# Nanobody edits against an Hpt domain-containing protein

Target, an Hpt domain-containing protein from Hyphomicrobiales: MSGPTSGSIHNRFRKRCRREHDWIDELINRNEPLSSDEEAELILRVHSLAGAGGTFGYPEISERALRTEQVMRETSCTGPESREAVEALLQALEAAAEE

Starting nanobody, numbered sequentially along the chain: QVQLVESGGGLVQAGGSLRLSCAASGLTSPPLLMGWFRQAPGKEREFVAAINFLGSTYYADSVKGRFTISRDNSKNTQYLQMNSLKPEDTAVYYCAADLFGDDVKRDDYLYWGQGTQVTVSS

A model of the two together, with the target as the first chain:
Amino acid sequence: MSGPTSGSIHNRFRKRCRREHDWIDELINRNEPLSSDEEAELILRVHSLAGAGGTFGYPEISERALRTEQVMRETSCTGPESREAVEALLQALEAAAEE
Amino acid sequence: QVQLVESGGGLVQAGGSLRLSCAASGLTSPPLLMGWFRQAPGKEREFVAAINFLGSTYYADSVKGRFTISRDNSKNTQYLQMNSLKPEDTAVYYCAADLFGDDVKRDDYLYWGQGTQVTVSS
């Protein structure tokens, strides 16, 4: 009988990283203001990534997600500091997804 | 480190109701999915209900309209309200939580509780 393996769990997390990367990238770069629902969902996804990165051994994802969440809450979801933080997070997500 | 603890199971007459609770501890952020699966003697574990972190709900056809899932993210707790219970609902009910978001209904969630017995007598 099969069961989850370390490689199977990491593959599932890599697929999540690809989905999150693509969703965030599209949202941030579409040249339209975010709705309040979109802002809330973005913050929730970033918050979730911060926890999941630590769980699966991806400290760069956790660190960059925490920074991104902090900046978004202190300023705005699409201001220049937030865009810079999001770009760094997207790089970490892409790196995990391509492993 | 992560623990899921179910409560609320028991014996009930057909047509009755039970409310299951599942409390999660040790999580660093809310899981993407929380759900319930059940296993009757001699059968494979089957999907019952799930709720994602945005509040969307999913149900097995056999329980739609009778069961309602909800979650409280501030407590990392989910609830399953089971109404109009039938003897066919007799099973061990397992709480589950997932961090991947692949397929809501697959029984490969990352974290599982120990199960709580629900017995519906005719």

All structures and binding outcomes here are computed predictions, and none was tested by experiment.

## F100->M

Swapped into the starting design, which was the first template, F100->M in CDR3 left predicted binding about the same. Phenylalanine lay against the target's I9, R12, F13 and F56, with a backbone hydrogen bond to R19. Methionine kept all but the I9 contact, suggesting that a flexible hydrophobic chain could stand in for the ring. The template kept F100.

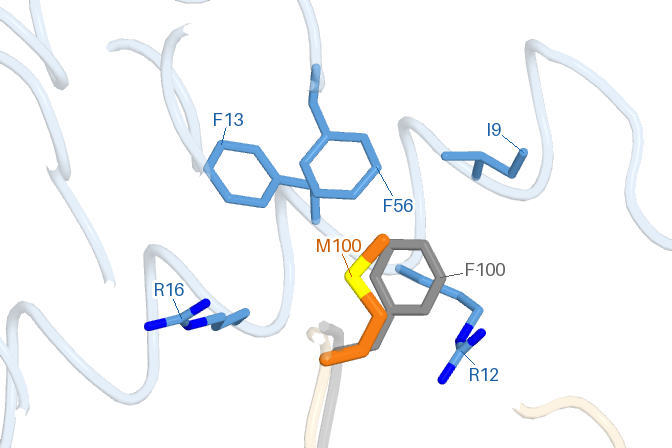
F100->M beside target I9, R12, F13, R16 and F56, with the old side chain gray, the new one orange and target residues blue. In every panel, a dashed line is a polar contact in that particular model; the text goes by what most predictions agree on, which may be fewer bonds.

## L99->I

For L99->I in CDR3, the model expected binding to fall. Leucine rested on the target's F56 and made a backbone hydrogen bond to R16; with isoleucine, the nanobody could not be placed reliably. Branching next to the backbone may have crowded this part of the loop. L99 stayed.

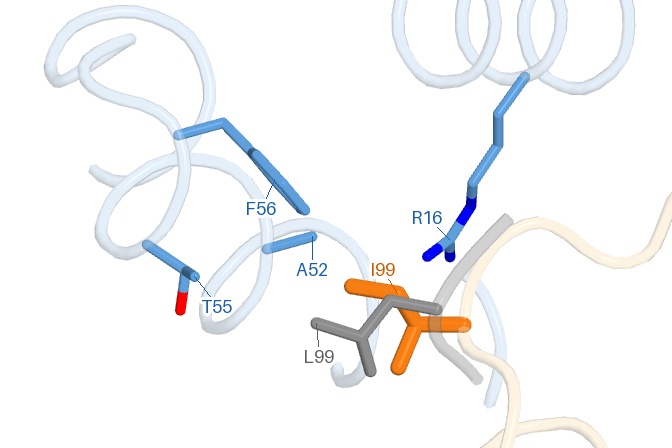
L99->I with target R16, A52, T55 and F56.

## L32->W

L32->W in CDR1 was expected to weaken the complex greatly. Leucine sat against the target's R16, whereas the tryptophan variant had no dependable binding position. The indole was perhaps too bulky for that space, and the edit was dropped.

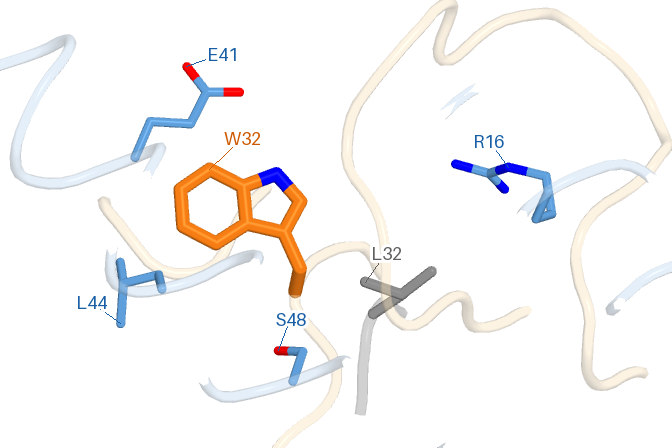
L32->W with target R16, E41, L44 and S48.

## D102->A

Introduced into the template, D102->A in CDR3 severely impaired predicted binding. Aspartate formed a salt bridge with the target's R12, which alanine cannot do, and the model found no convincing arrangement without it. The charge appeared important, and D102 remained.

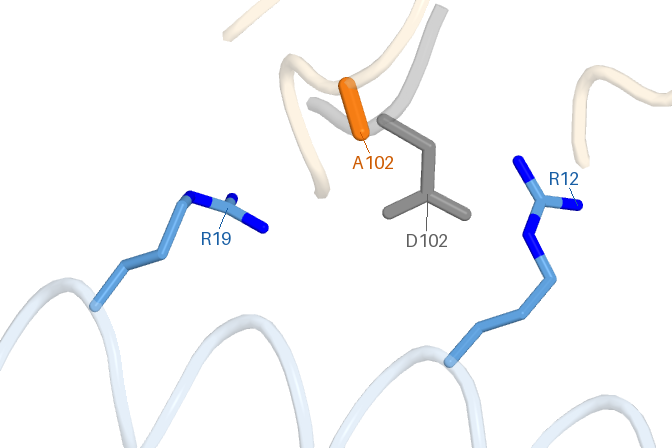
D102->A near target R12 and R19, with the variant laid onto the template's pose.

## P30->H, D98->Q and F100->D

For P30->H in CDR1 with D98->Q and F100->D in CDR3, the model expected binding to fall sharply. In the template, P30 contacted the target's H47, D98 paired with R12, and F100 covered the patch around F13 and F56. The variant's placement was uncertain. Neutralizing an acid and putting a charge on a hydrophobic patch were both plausible costs, but their effects could not be separated. None of the edits was kept.

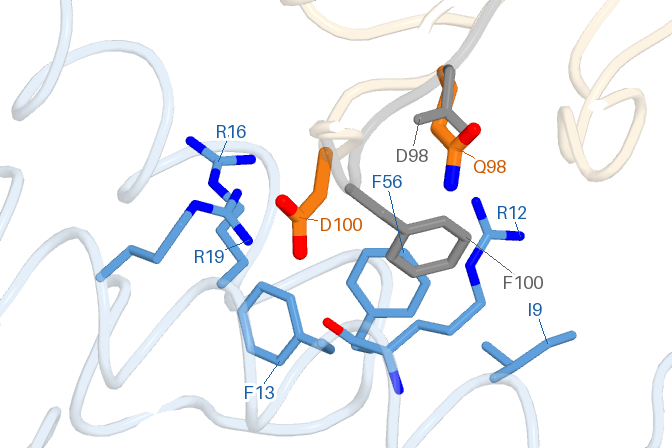
F100->D and D98->Q, laid onto the template's pose, with target I9, R12, F13, R16, R19 and F56.

## P31->I, F53->L and G101->F

Together, P31->I in CDR1, F53->L in CDR2 and G101->F in CDR3 were expected to weaken the complex. P31 had no consistent target contact, F53 lay on the target's L44 and R45, and G101 only grazed R19. The variant gave no trustworthy geometry to explain the loss, although replacing proline and glycine can change a loop's shape. The template stood.

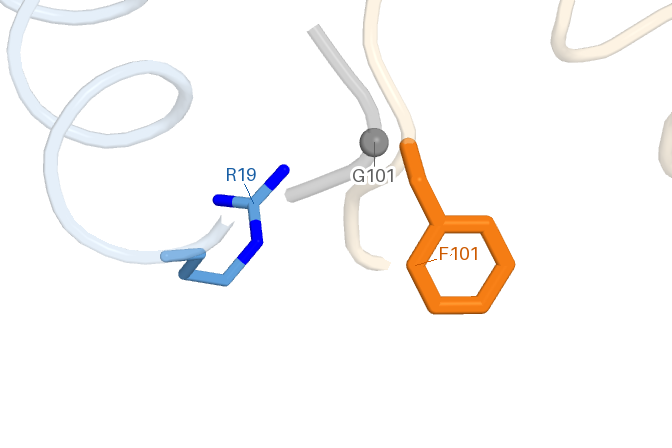
G101->F near target R19, with the variant laid onto the template's pose.

## F100->Y, G101->P and D102->S

Swapped in together, the CDR3 edits F100->Y, G101->P and D102->S badly impaired predicted binding, and the model could not settle on a complex. They added a hydroxyl at the hydrophobic patch, stiffened the backbone near the target's R19 and removed an acid paired with R12. Losing that acid might have sufficed, given the alanine result, so tyrosine and proline could not be judged individually. All were discarded.

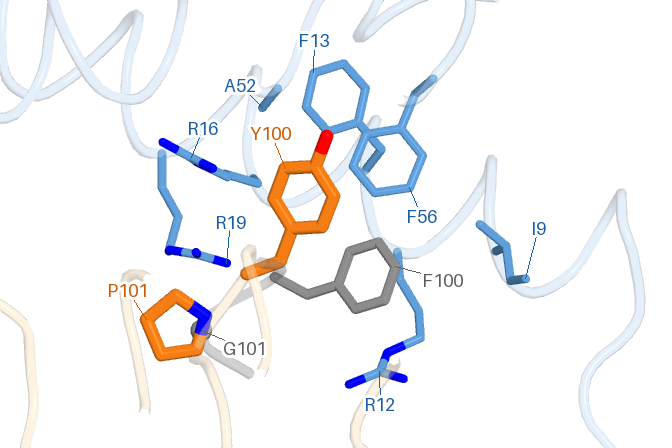
F100->Y and G101->P, laid onto the template's pose, with target I9, R12, F13, R16, R19, A52 and F56.

## T28->D

For T28->D in CDR1, the model expected binding to hold. Threonine only brushed the target's G51 and T55, and aspartate made no lasting contact, so the position seemed to contribute little at this stage. T28 was retained.

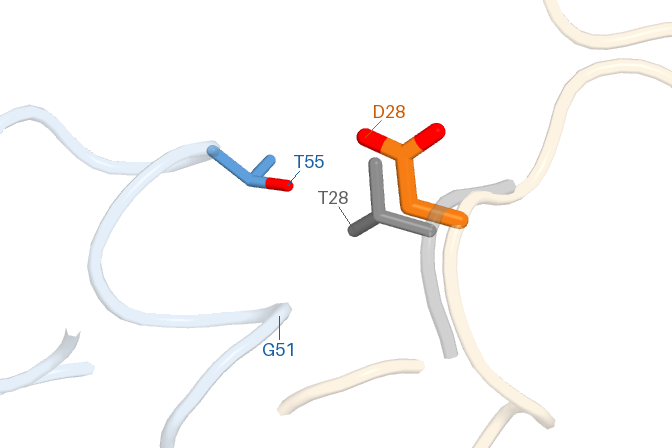
T28->D with target G51 and T55.

## L99->F

L99->F in CDR3 was expected to strengthen the complex. Like leucine, phenylalanine contacted the target's F56 and made the backbone hydrogen bond to R16. With the partners unchanged, the gain may have come from a better fit between aromatic rings, without isoleucine's branch beside the backbone. This variant became the template.

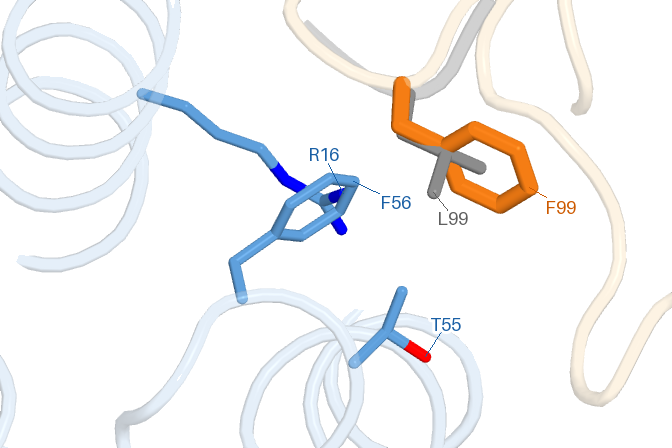
L99->F with target R16, T55 and F56.

## D98->V

Placed in the new template, D98->V in CDR3 greatly impaired predicted binding. Valine could not replace aspartate's salt bridge to the target's R12, and no reliable complex emerged. This single edit pointed to a need for an acid here, consistent with the earlier variant containing glutamine. D98 stayed.

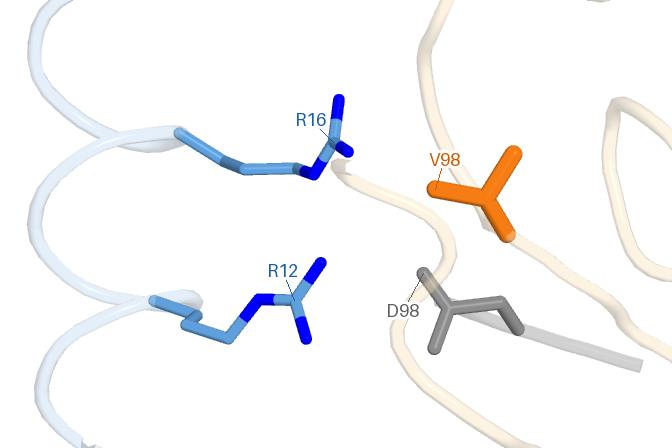
D98->V with target R12 and R16.

## D102->L

For D102->L in CDR3, the model expected a steep fall in binding. Leucine is close to aspartate in size but cannot pair with the target's R12, and the nanobody's position became uncertain. As with alanine, the missing charge was the likely cause, and the edit was dropped.

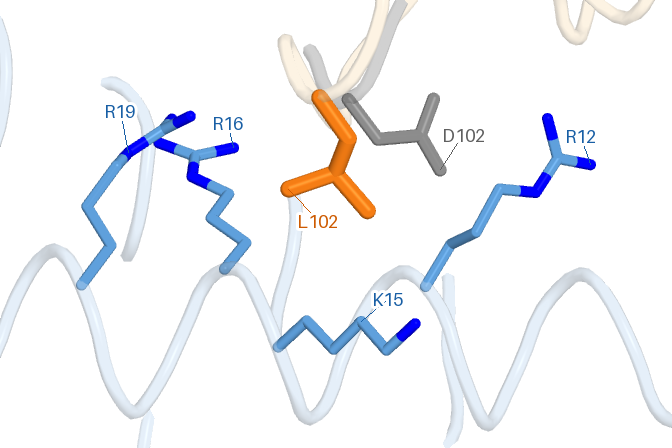
D102->L with target R12, K15, R16 and R19.

## F53->L

On its own, F53->L in CDR2 was expected to leave the complex about as strong. In this template, phenylalanine touched the target's L44, R45 and S48, while leucine reached only L44. That hydrophobic contact was apparently enough, which hinted that the earlier loss involving F53->L owed more to its companion edits. The template kept F53.

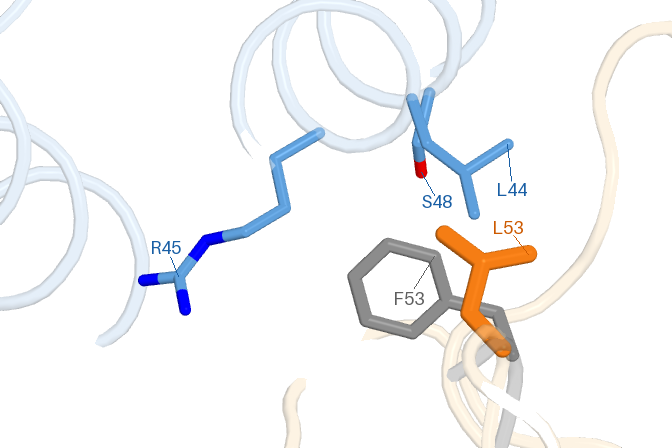
F53->L with target L44, R45 and S48.

## S29->F, P30->I and L110->R

Swapped into the template, S29->F and P30->I in CDR1 with L110->R in CDR3 heavily impaired predicted binding. S29 had sat against the target's G51, P30 had skimmed H47 and S48, and L110 had rested on I9 and F56. The variant could not be positioned with confidence. A ring might have crowded G51, or arginine might have suited the hydrophobic patch poorly, but no edit was isolated and none was kept.

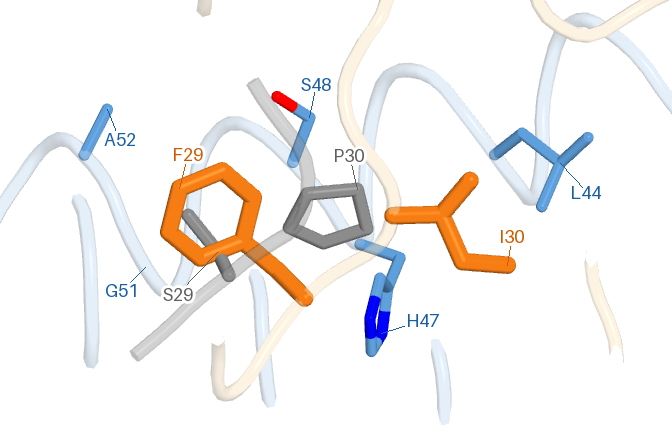
S29->F and P30->I with target L44, H47, S48, G51 and A52.

## D102->E

For D102->E in CDR3, the model expected binding to rise. Glutamate preserved the salt bridge to the target's R12, which alanine, serine and leucine could not form. Its extra methylene may have allowed a more comfortable approach to the arginine. The edit joined F99 in the template.

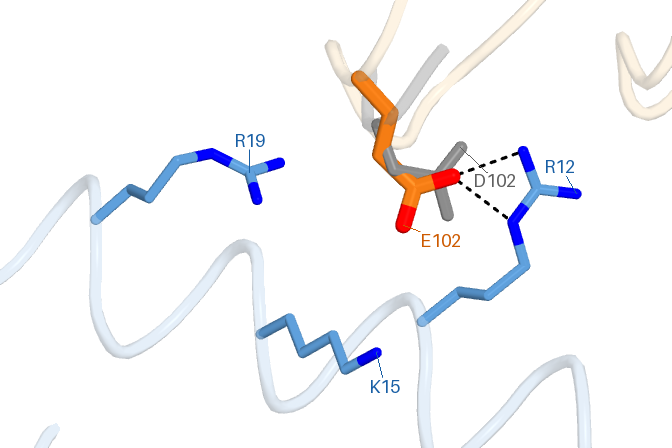
D102->E with target R12, K15 and R19.

## D108->E

D108->E in CDR3 was expected to weaken the complex. Aspartate made both a backbone hydrogen bond and a salt bridge to the target's R12, and glutamate kept only the hydrogen bond. Here the longer chain seemed to carry the charge out of position, so D108 remained.

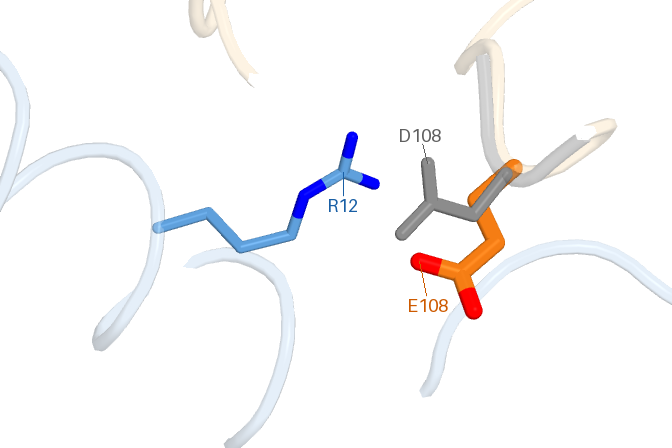
D108->E with target R12.

## P30->A, F53->L and D108->E

Combined in the template, P30->A in CDR1, F53->L in CDR2 and D108->E in CDR3 sharply impaired predicted binding. Alanine gave up proline's contact with the target's H47 and only grazed S48, leucine kept L44 but lost R45, and glutamate again lost the R12 salt bridge. The drop exceeded that of D108->E alone, suggesting that the thinner contacts elsewhere added to it. The template was unchanged.

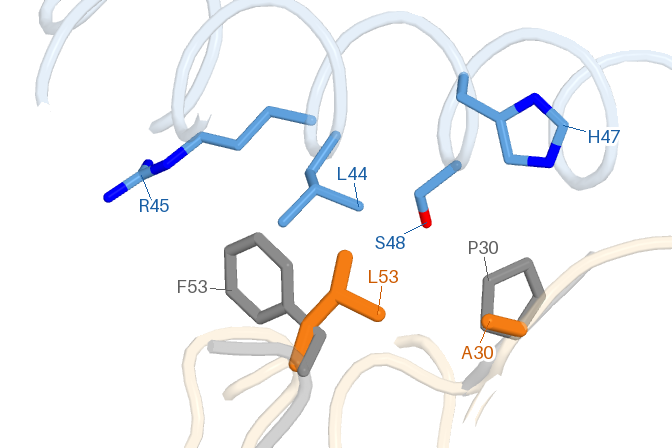
F53->L and P30->A with target L44, R45, H47 and S48.

## P30->L, D98->E and G101->S

For P30->L in CDR1 with D98->E and G101->S in CDR3, the model expected binding to rise. Leucine kept proline's contact with the target's H47, added S48 and made a backbone hydrogen bond to it. E98 maintained the R12 salt bridge, and S101, like glycine, only brushed R19. Meanwhile, the binder's unedited E102 left R12 to lie against R19 and form salt bridges with R19 and R45. Either the closer CDR1 contact or the rearranged charges could have helped, so no single edit earned the credit. All were carried forward.

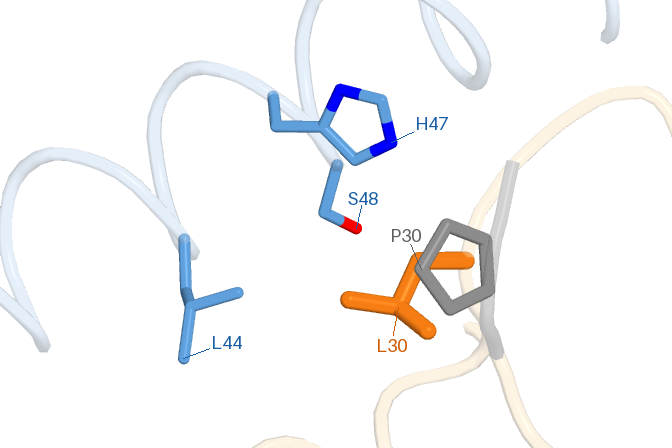
P30->L with target L44, H47 and S48.

## The resulting design

The best design overall carried P30->L, D98->E, L99->F, G101->S and D102->E. It had a confidently modelled interface and was predicted to bind far better than the start.

Its sequence: QVQLVESGGGLVQAGGSLRLSCAASGLTSLPLLMGWFRQAPGKEREFVAAINFLGSTYYADSVKGRFTISRDNSKNTQYLQMNSLKPEDTAVYYCAAEFFSEDVKRDDYLYWGQGTQVTVSS

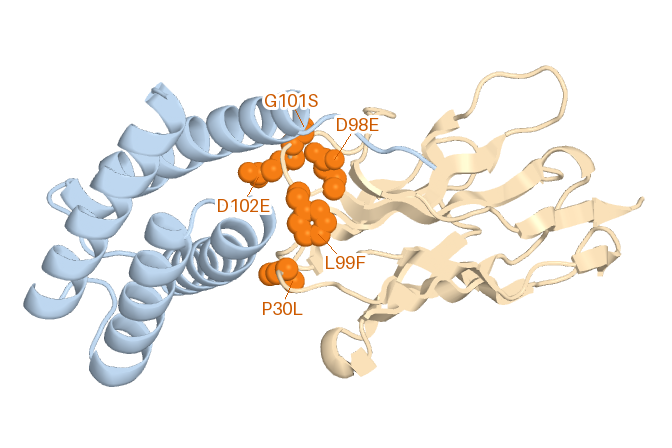
The whole final complex, with the target pale blue, the binder pale orange and side chains that differ from the start as orange spheres.

## What the target wanted from a binder

The predictions favored CDR3 acids facing the target's helical arginines. In the final model, the binder's E98 paired with R12 and E102 with R19 and R45, although E102 also lay near the like charge of the target's E20. Every variant that removed the acid at 98 or 102 fared far worse. Preferred length varied, with glutamate at 102 but aspartate at 108, which ended with only its backbone hydrogen bond to R12.

They also favored hydrophobic cover for the target's I9, F13 and F56. Phenylalanine was best of those tried at binder position 99, phenylalanine or methionine served at 100, and L110 lay against the target's P4 and F56.

In CDR1 and CDR2, the favored design set L30 against the target's H47 and S48, L32 against R16, F53 against L44 and R45, and L54 against E41, with S29 on G51 and T28 hydrogen-bonded to T55. Leucine was tolerated at 53, while the support for L30, E98 and S101 came only from their combination. Beyond losing the acids, the clearest things to avoid in these predictions were tryptophan at 32, isoleucine at 99 and glutamate at 108.